User: My target is a carrier domain-containing protein from Brevibacillus, possibly just one domain of it. Where does my nanobody sit?

Target: MGTTNSADYGLVIKNDLAEIIKSHYGQEVDPASISNDLDIIKQYNLDSIVIMELLVTIEKRFDIQIEDDELSSELVRTIHTVVTYIQSKKR

Starting nanobody: QVQLQESGGGLVQAGGSLRLSCAASGTTSILDAMGWYRQAPGKERELVAGINSARYAKYADSVKSRFTISRDNAKNTVYLQMNSLKPEDTAVYYCAALLEGPELYMYWGQGTQVTVSS

Reply: It covers the target's helical stretch from Ser48 to Lys60, reaching His24 and the region around Ser72. Numbering runs sequentially along each chain, not by an antibody scheme. All structures and binding changes here are computed predictions, not observations.

User: What happens with Leu104 to Glu plus Tyr107 to Asn in the nanobody's CDR3?

Reply: Leu104 rests on the target's Ser72 and Ser73, while Tyr107 has no stable contact. The mutant comes out behind the start in the prediction, with no reliable pose. A charge may suit position 104 poorly, but the swaps aren't separated.

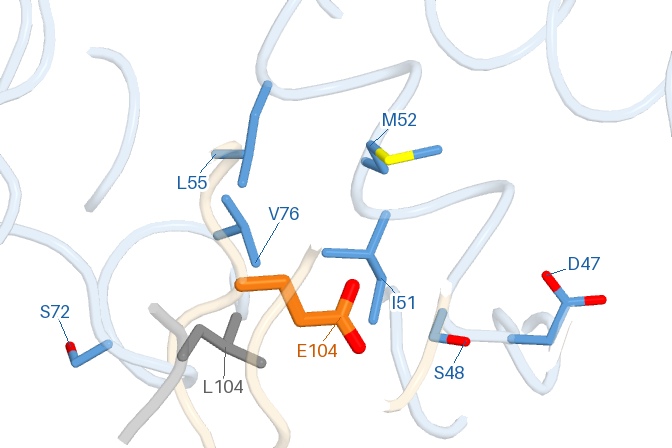
Leu104 to Glu, overlaid on the earlier pose near target Leu55, Ser72 and Val76, with the old side chain gray, the new orange and target residues blue. Dashes in these pictures mark polar contacts in a single prediction; the text follows the consensus of the predictions, so the two can differ.

User: And Glu103 to His?

Reply: This CDR3 glutamate grazes the target's Leu71 and Ser72. The swap comes out ahead in the prediction and is kept. Histidine hydrogen-bonds to the Leu71 backbone, and shedding a negative charge near that acidic loop probably helps.

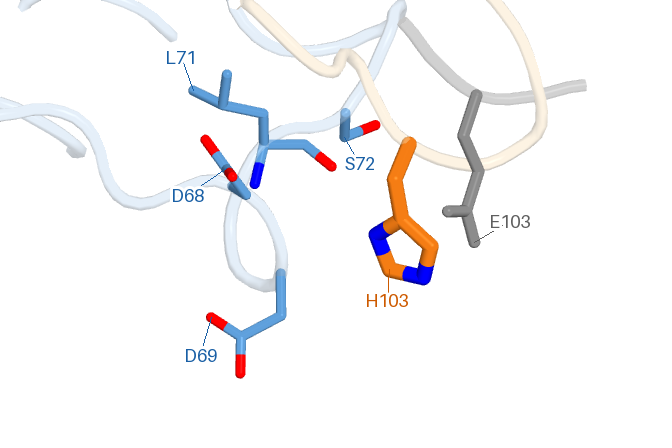
Glu103 to His, with target Asp68, Asp69, Leu71 and Ser72.

User: What about Ile51 to Phe with Leu98 to Met?

Reply: The nanobody's Ile51, in CDR2, brushes target Ile49; its Leu98, in CDR3, packs against target Ser48, Ile51 and Met52. The prediction puts this mutant far behind the best design so far, without a dependable pose. Either swap could disturb the fit.

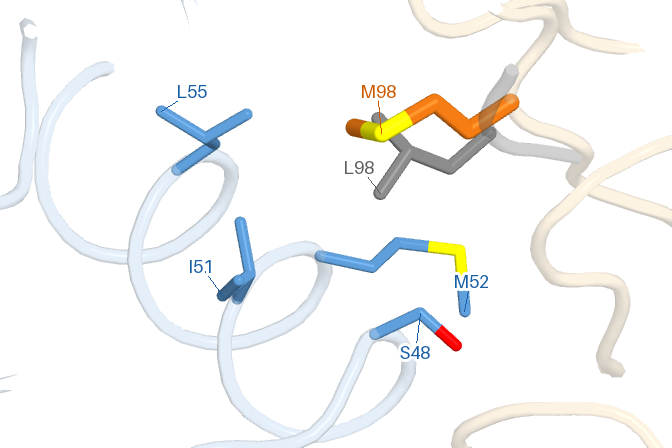
Leu98 to Met, overlaid on the earlier pose beside target Ser48, Ile51, Met52 and Leu55.

User: And the nanobody's Ile51 to Val alone?

Reply: From the same light contact with target Ile49, it comes out level in the prediction, so isoleucine stays. Valine still brushes Ile49, suggesting the lost carbon contributes little.

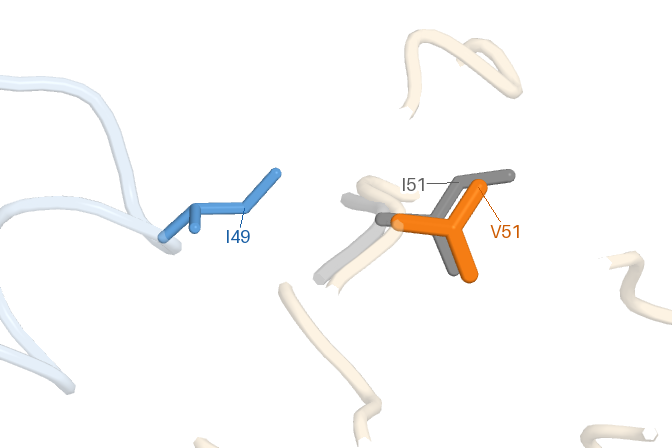
Nanobody Ile51 to Val, with target Ile49.

User: How about Ile51 to Phe with Tyr56 to Trp?

Reply: Both CDR2 residues skim target Ile49, and Tyr56 also skims Asp47. This pair comes out far behind in the prediction and finds no convincing pose. Both mutants carrying Phe51 fare badly, so its bulk is suspect, though never tested alone.

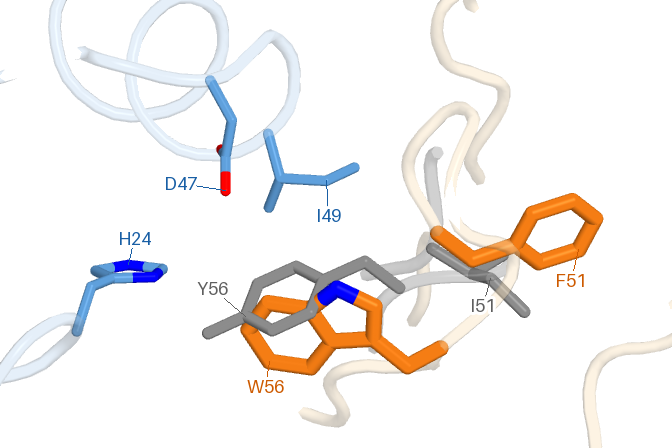
Tyr56 to Trp and Ile51 to Phe, with target His24, Asp47 and Ile49.

User: What does Ala33 to Ile do?

Reply: Ala33, in CDR1, nestles against the target's Ser48, Ile49 and Met52. In the prediction, isoleucine comes out far behind. No trustworthy pose emerges, probably because a branched side chain overfills that space.

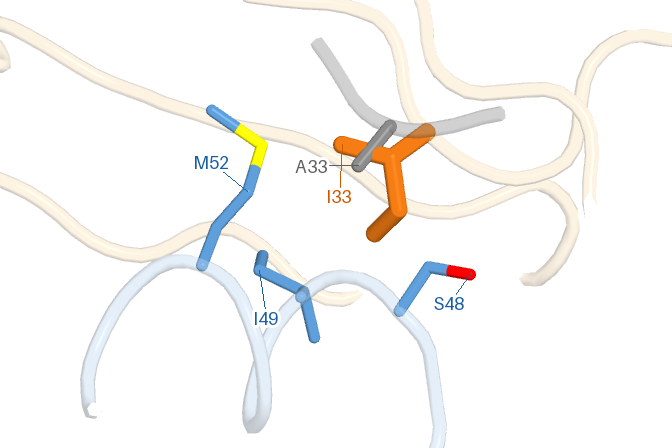
Ala33 to Ile, with target Ser48, Ile49 and Met52.

User: And Leu98 to Phe?

Reply: Leu98 lies on target Ser48, Ile51 and Met52. The mutant comes out about even in the prediction and isn't kept. The ring adds target Leu55 to those contacts, and the nanobody's Arg45 backbone hydrogen-bonds to target Lys60. There seems to be room here, but no reward for filling it.

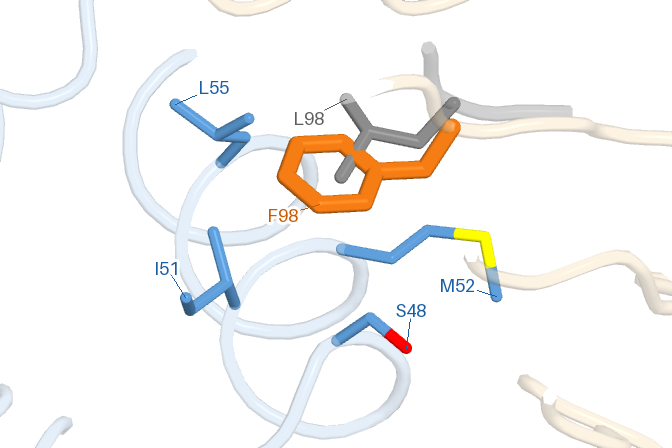
Leu98 to Phe, with target Ser48, Ile51, Met52 and Leu55.

User: What about Glu100 to Leu?

Reply: Glu100, in CDR3, only grazes target Ser48 and Ile51. Leucine comes out ahead in the prediction and carries forward. It packs against Ser48, and a nonpolar side chain plausibly suits the edge of this hydrophobic patch better than a charge.

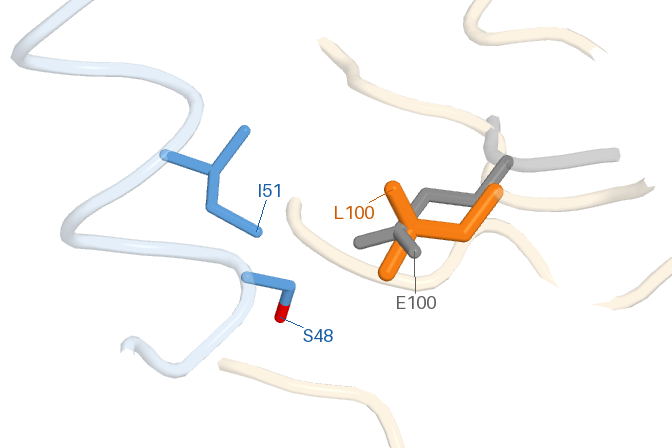
Glu100 to Leu, with target Ser48 and Ile51.

User: And Met106 to Leu?

Reply: This CDR3 methionine now contacts target Leu55 and Glu59. The prediction places the swap ahead, so it stays. Leucine covers Leu55 and Val56, perhaps fitting the helix more snugly. The nanobody's Trp108 gains a hydrogen bond to target Glu59, while its Lys58 loses one to the target's His24 backbone.

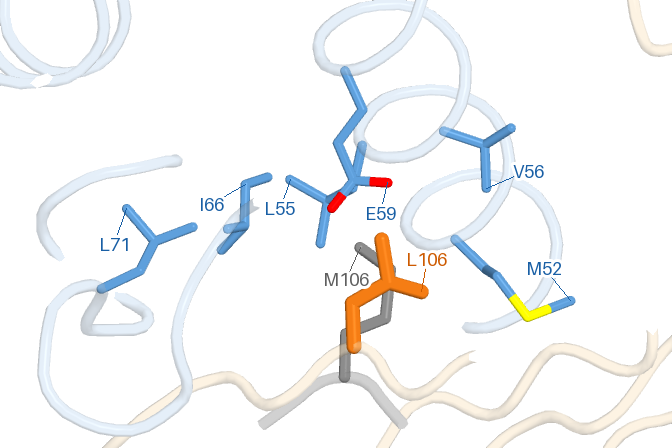
Met106 to Leu, with target Met52, Leu55, Val56 and Glu59.

User: Does Pro102 to Asp matter?

Reply: Pro102, in CDR3, lightly touches target Ser72 and Ser73. The mutant comes out level in the prediction and is set aside. Aspartate is just as peripheral, which may explain the tie.

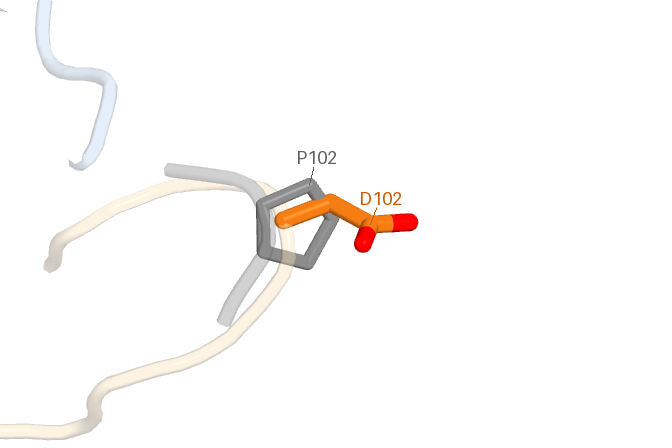
Pro102 to Asp, with no target residue close enough to draw.

User: What about Gly35 to Glu with Ala97 to Leu?

Reply: These small residues, in CDR1 and CDR3, both skim target Met52. Together the swaps come out far behind in the prediction, with no settled pose. Crowding around Met52 is plausible, as is repulsion from target Glu53, but neither swap is isolated.

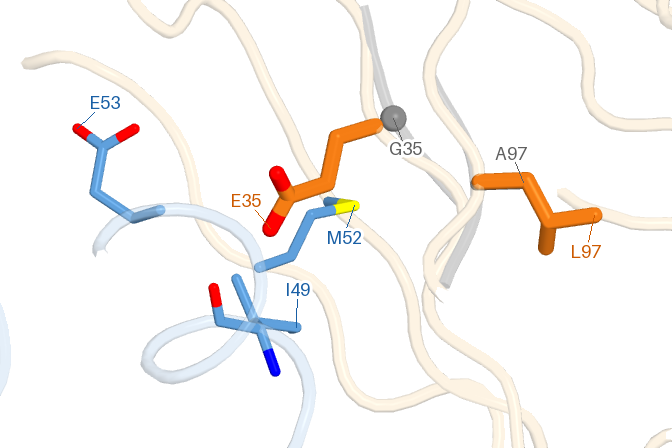
Gly35 to Glu and Ala97 to Leu, overlaid on the earlier pose near target Ile49, Met52 and Glu53.

User: And Gly35 to Trp?

Reply: Replacing that same glycine beside target Met52 comes out behind in the prediction. Tryptophan packs on target Glu53 and the nanobody docks differently, suggesting the original pose has no room for it.

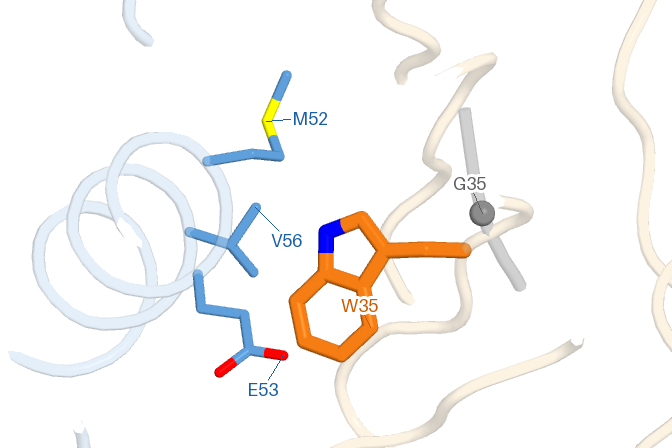
Gly35 to Trp, with target Met52, Glu53 and Val56.

User: What if Pro102 to Asp is combined with Tyr107 to Asn?

Reply: Pro102 brushes target Ser72 and Ser73, and Tyr107 holds no steady contact. The combination comes out ahead in the prediction, and both swaps are kept. Asp102 grazes target Ser72, and Asn107 grazes Asp68. The nanobody's Gly101 backbone hydrogen-bonds to target Ser73, its Leu104 reaches Leu55, and its Leu98 leaves Ser48. Since Asp102 alone was neutral, Asn107 seems to matter, alone or in partnership, perhaps by resettling the loop. That also casts suspicion on Glu104 in the first mutant.

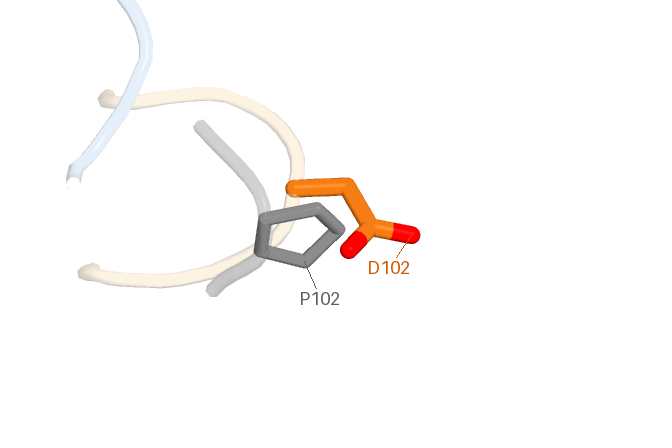
Pro102 to Asp, with no target residue near enough to show.

User: And Leu106 to Val with Asn107 to His?

Reply: Leu106 spans target Leu55, Val56 and Glu59, while Asn107 skims Asp68. In the prediction, this mutant falls far behind. Valine keeps only Leu55, and histidine still skims Asp68. The nanobody's Trp108 loses its bond to Glu59, though Leu98 regains Ser48. Valine may be too short, but histidine could share the blame.

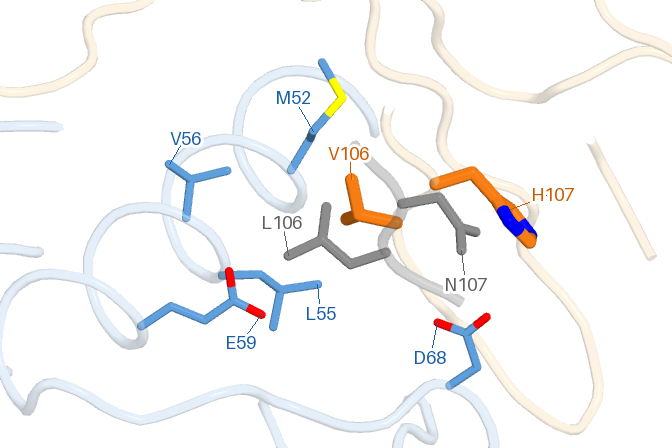
Leu106 to Val and Asn107 to His, with target Leu55, Val56, Glu59 and Asp68.

User: What about Gly50 to Asp?

Reply: This CDR2 glycine just brushes target Ile49. The swap comes out about even in the prediction, so glycine remains. Aspartate packs on Ile49 but sits near the like-charged target Glu53. The nanobody loses its Tyr37 hydrogen bond to Glu53, Asn52 packing on Ile49 and Lys58 salt bridge to Asp47. The contacts don't explain why this costs so little.

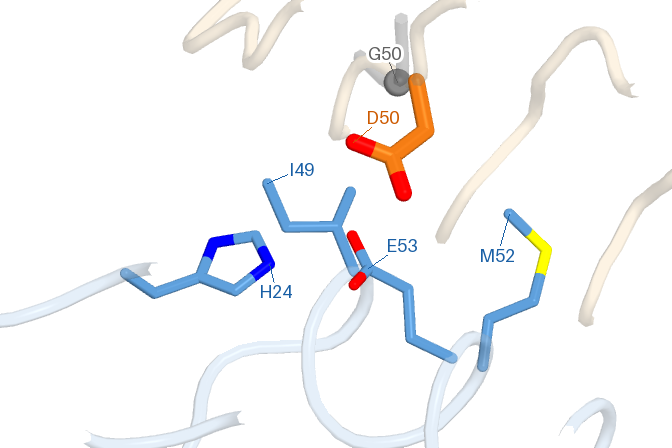
Gly50 to Asp, with target His24, Ile49, Met52 and Glu53.

User: And Asn52 to Arg?

Reply: Asn52, in CDR2, rests on target Ile49. Arginine comes out far behind in the prediction. Yet it packs on target Asp47 and Ile49, as does the nanobody's Tyr56, which also hydrogen-bonds to Asp47. These added contacts leave the setback unexplained.

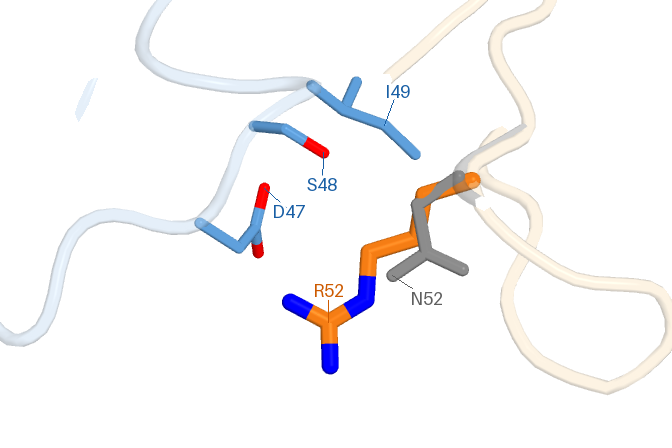
Asn52 to Arg, with target Asp47, Ser48 and Ile49.

User: How about Leu104 to Ile with Tyr105 to Ser?

Reply: In CDR3, Leu104 packs on target Leu55 and Ser72 and shares a backbone hydrogen bond with Leu71; Tyr105 leans on target Asp68. The pair comes out ahead in the prediction and is kept. Isoleucine retains that bond and packs on Leu55, Leu71, Ser73 and Val76. Serine hydrogen-bonds to Asp68, and the nanobody's Asp102 gains a backbone bond with Ser73. Fuller nonpolar packing and a polar partner for Asp68 may both contribute.

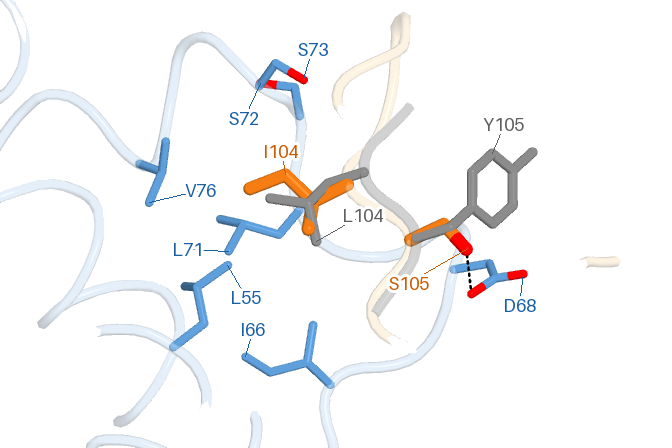
Leu104 to Ile and Tyr105 to Ser, with target Leu55, Asp68, Leu71, Ser73 and Val76.

User: And Ala33 to Trp with Gly101 to Leu?

Reply: Ala33 sits against target Ser48, Ile49 and Met52, and the CDR3 Gly101 backbone hydrogen-bonds to target Ser73. The prediction leaves this mutant far behind, with no credible pose. Crowding at 33 would match the isoleucine result, though losing glycine's flexibility could also hurt.

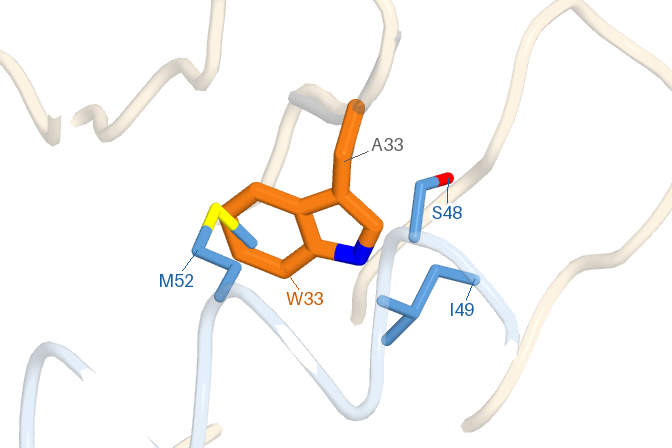
Ala33 to Trp, overlaid on the earlier pose beside target Ser48, Ile49 and Met52.

User: Which design is best overall, and what does this target want?

Reply: The best carries Leu100, Asp102, His103, Ile104, Ser105, Leu106 and Asn107, all in CDR3. It comes out far ahead of the start in the prediction, with a confidently modelled interface.

Final nanobody: QVQLQESGGGLVQAGGSLRLSCAASGTTSILDAMGWYRQAPGKERELVAGINSARYAKYADSVKSRFTISRDNAKNTVYLQMNSLKPEDTAVYYCAALLLGDHISLNWGQGTQVTVSS

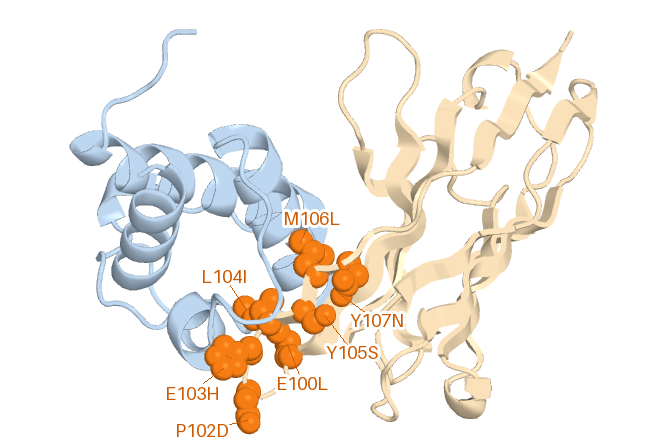
The final complex, with the target pale blue, the nanobody pale orange and side chains that differ from the start as orange spheres.

The predictions favor nonpolar side chains at nanobody positions 98, 100, 104 and 106, covering the target's Ile51, Met52, Leu55, Val56, Leu71 and Val76. Around that core they favor polar partners: histidine at 103 and serine at 105 by the target's acidic loop, and backbone bonds from 101, 102 and 104 to target Ser73 and Leu71. The framework's Tyr37, Glu44 and Trp108 pair with target Glu53, Lys60 and Glu59 respectively, though none was varied.

They also favor keeping nanobody positions 33 and 35 small, and avoiding arginine at 52 and glutamate at 100 or 103. Phenylalanine at 51, glutamate at 104 and valine at 106 look risky too, although each appeared only alongside another swap.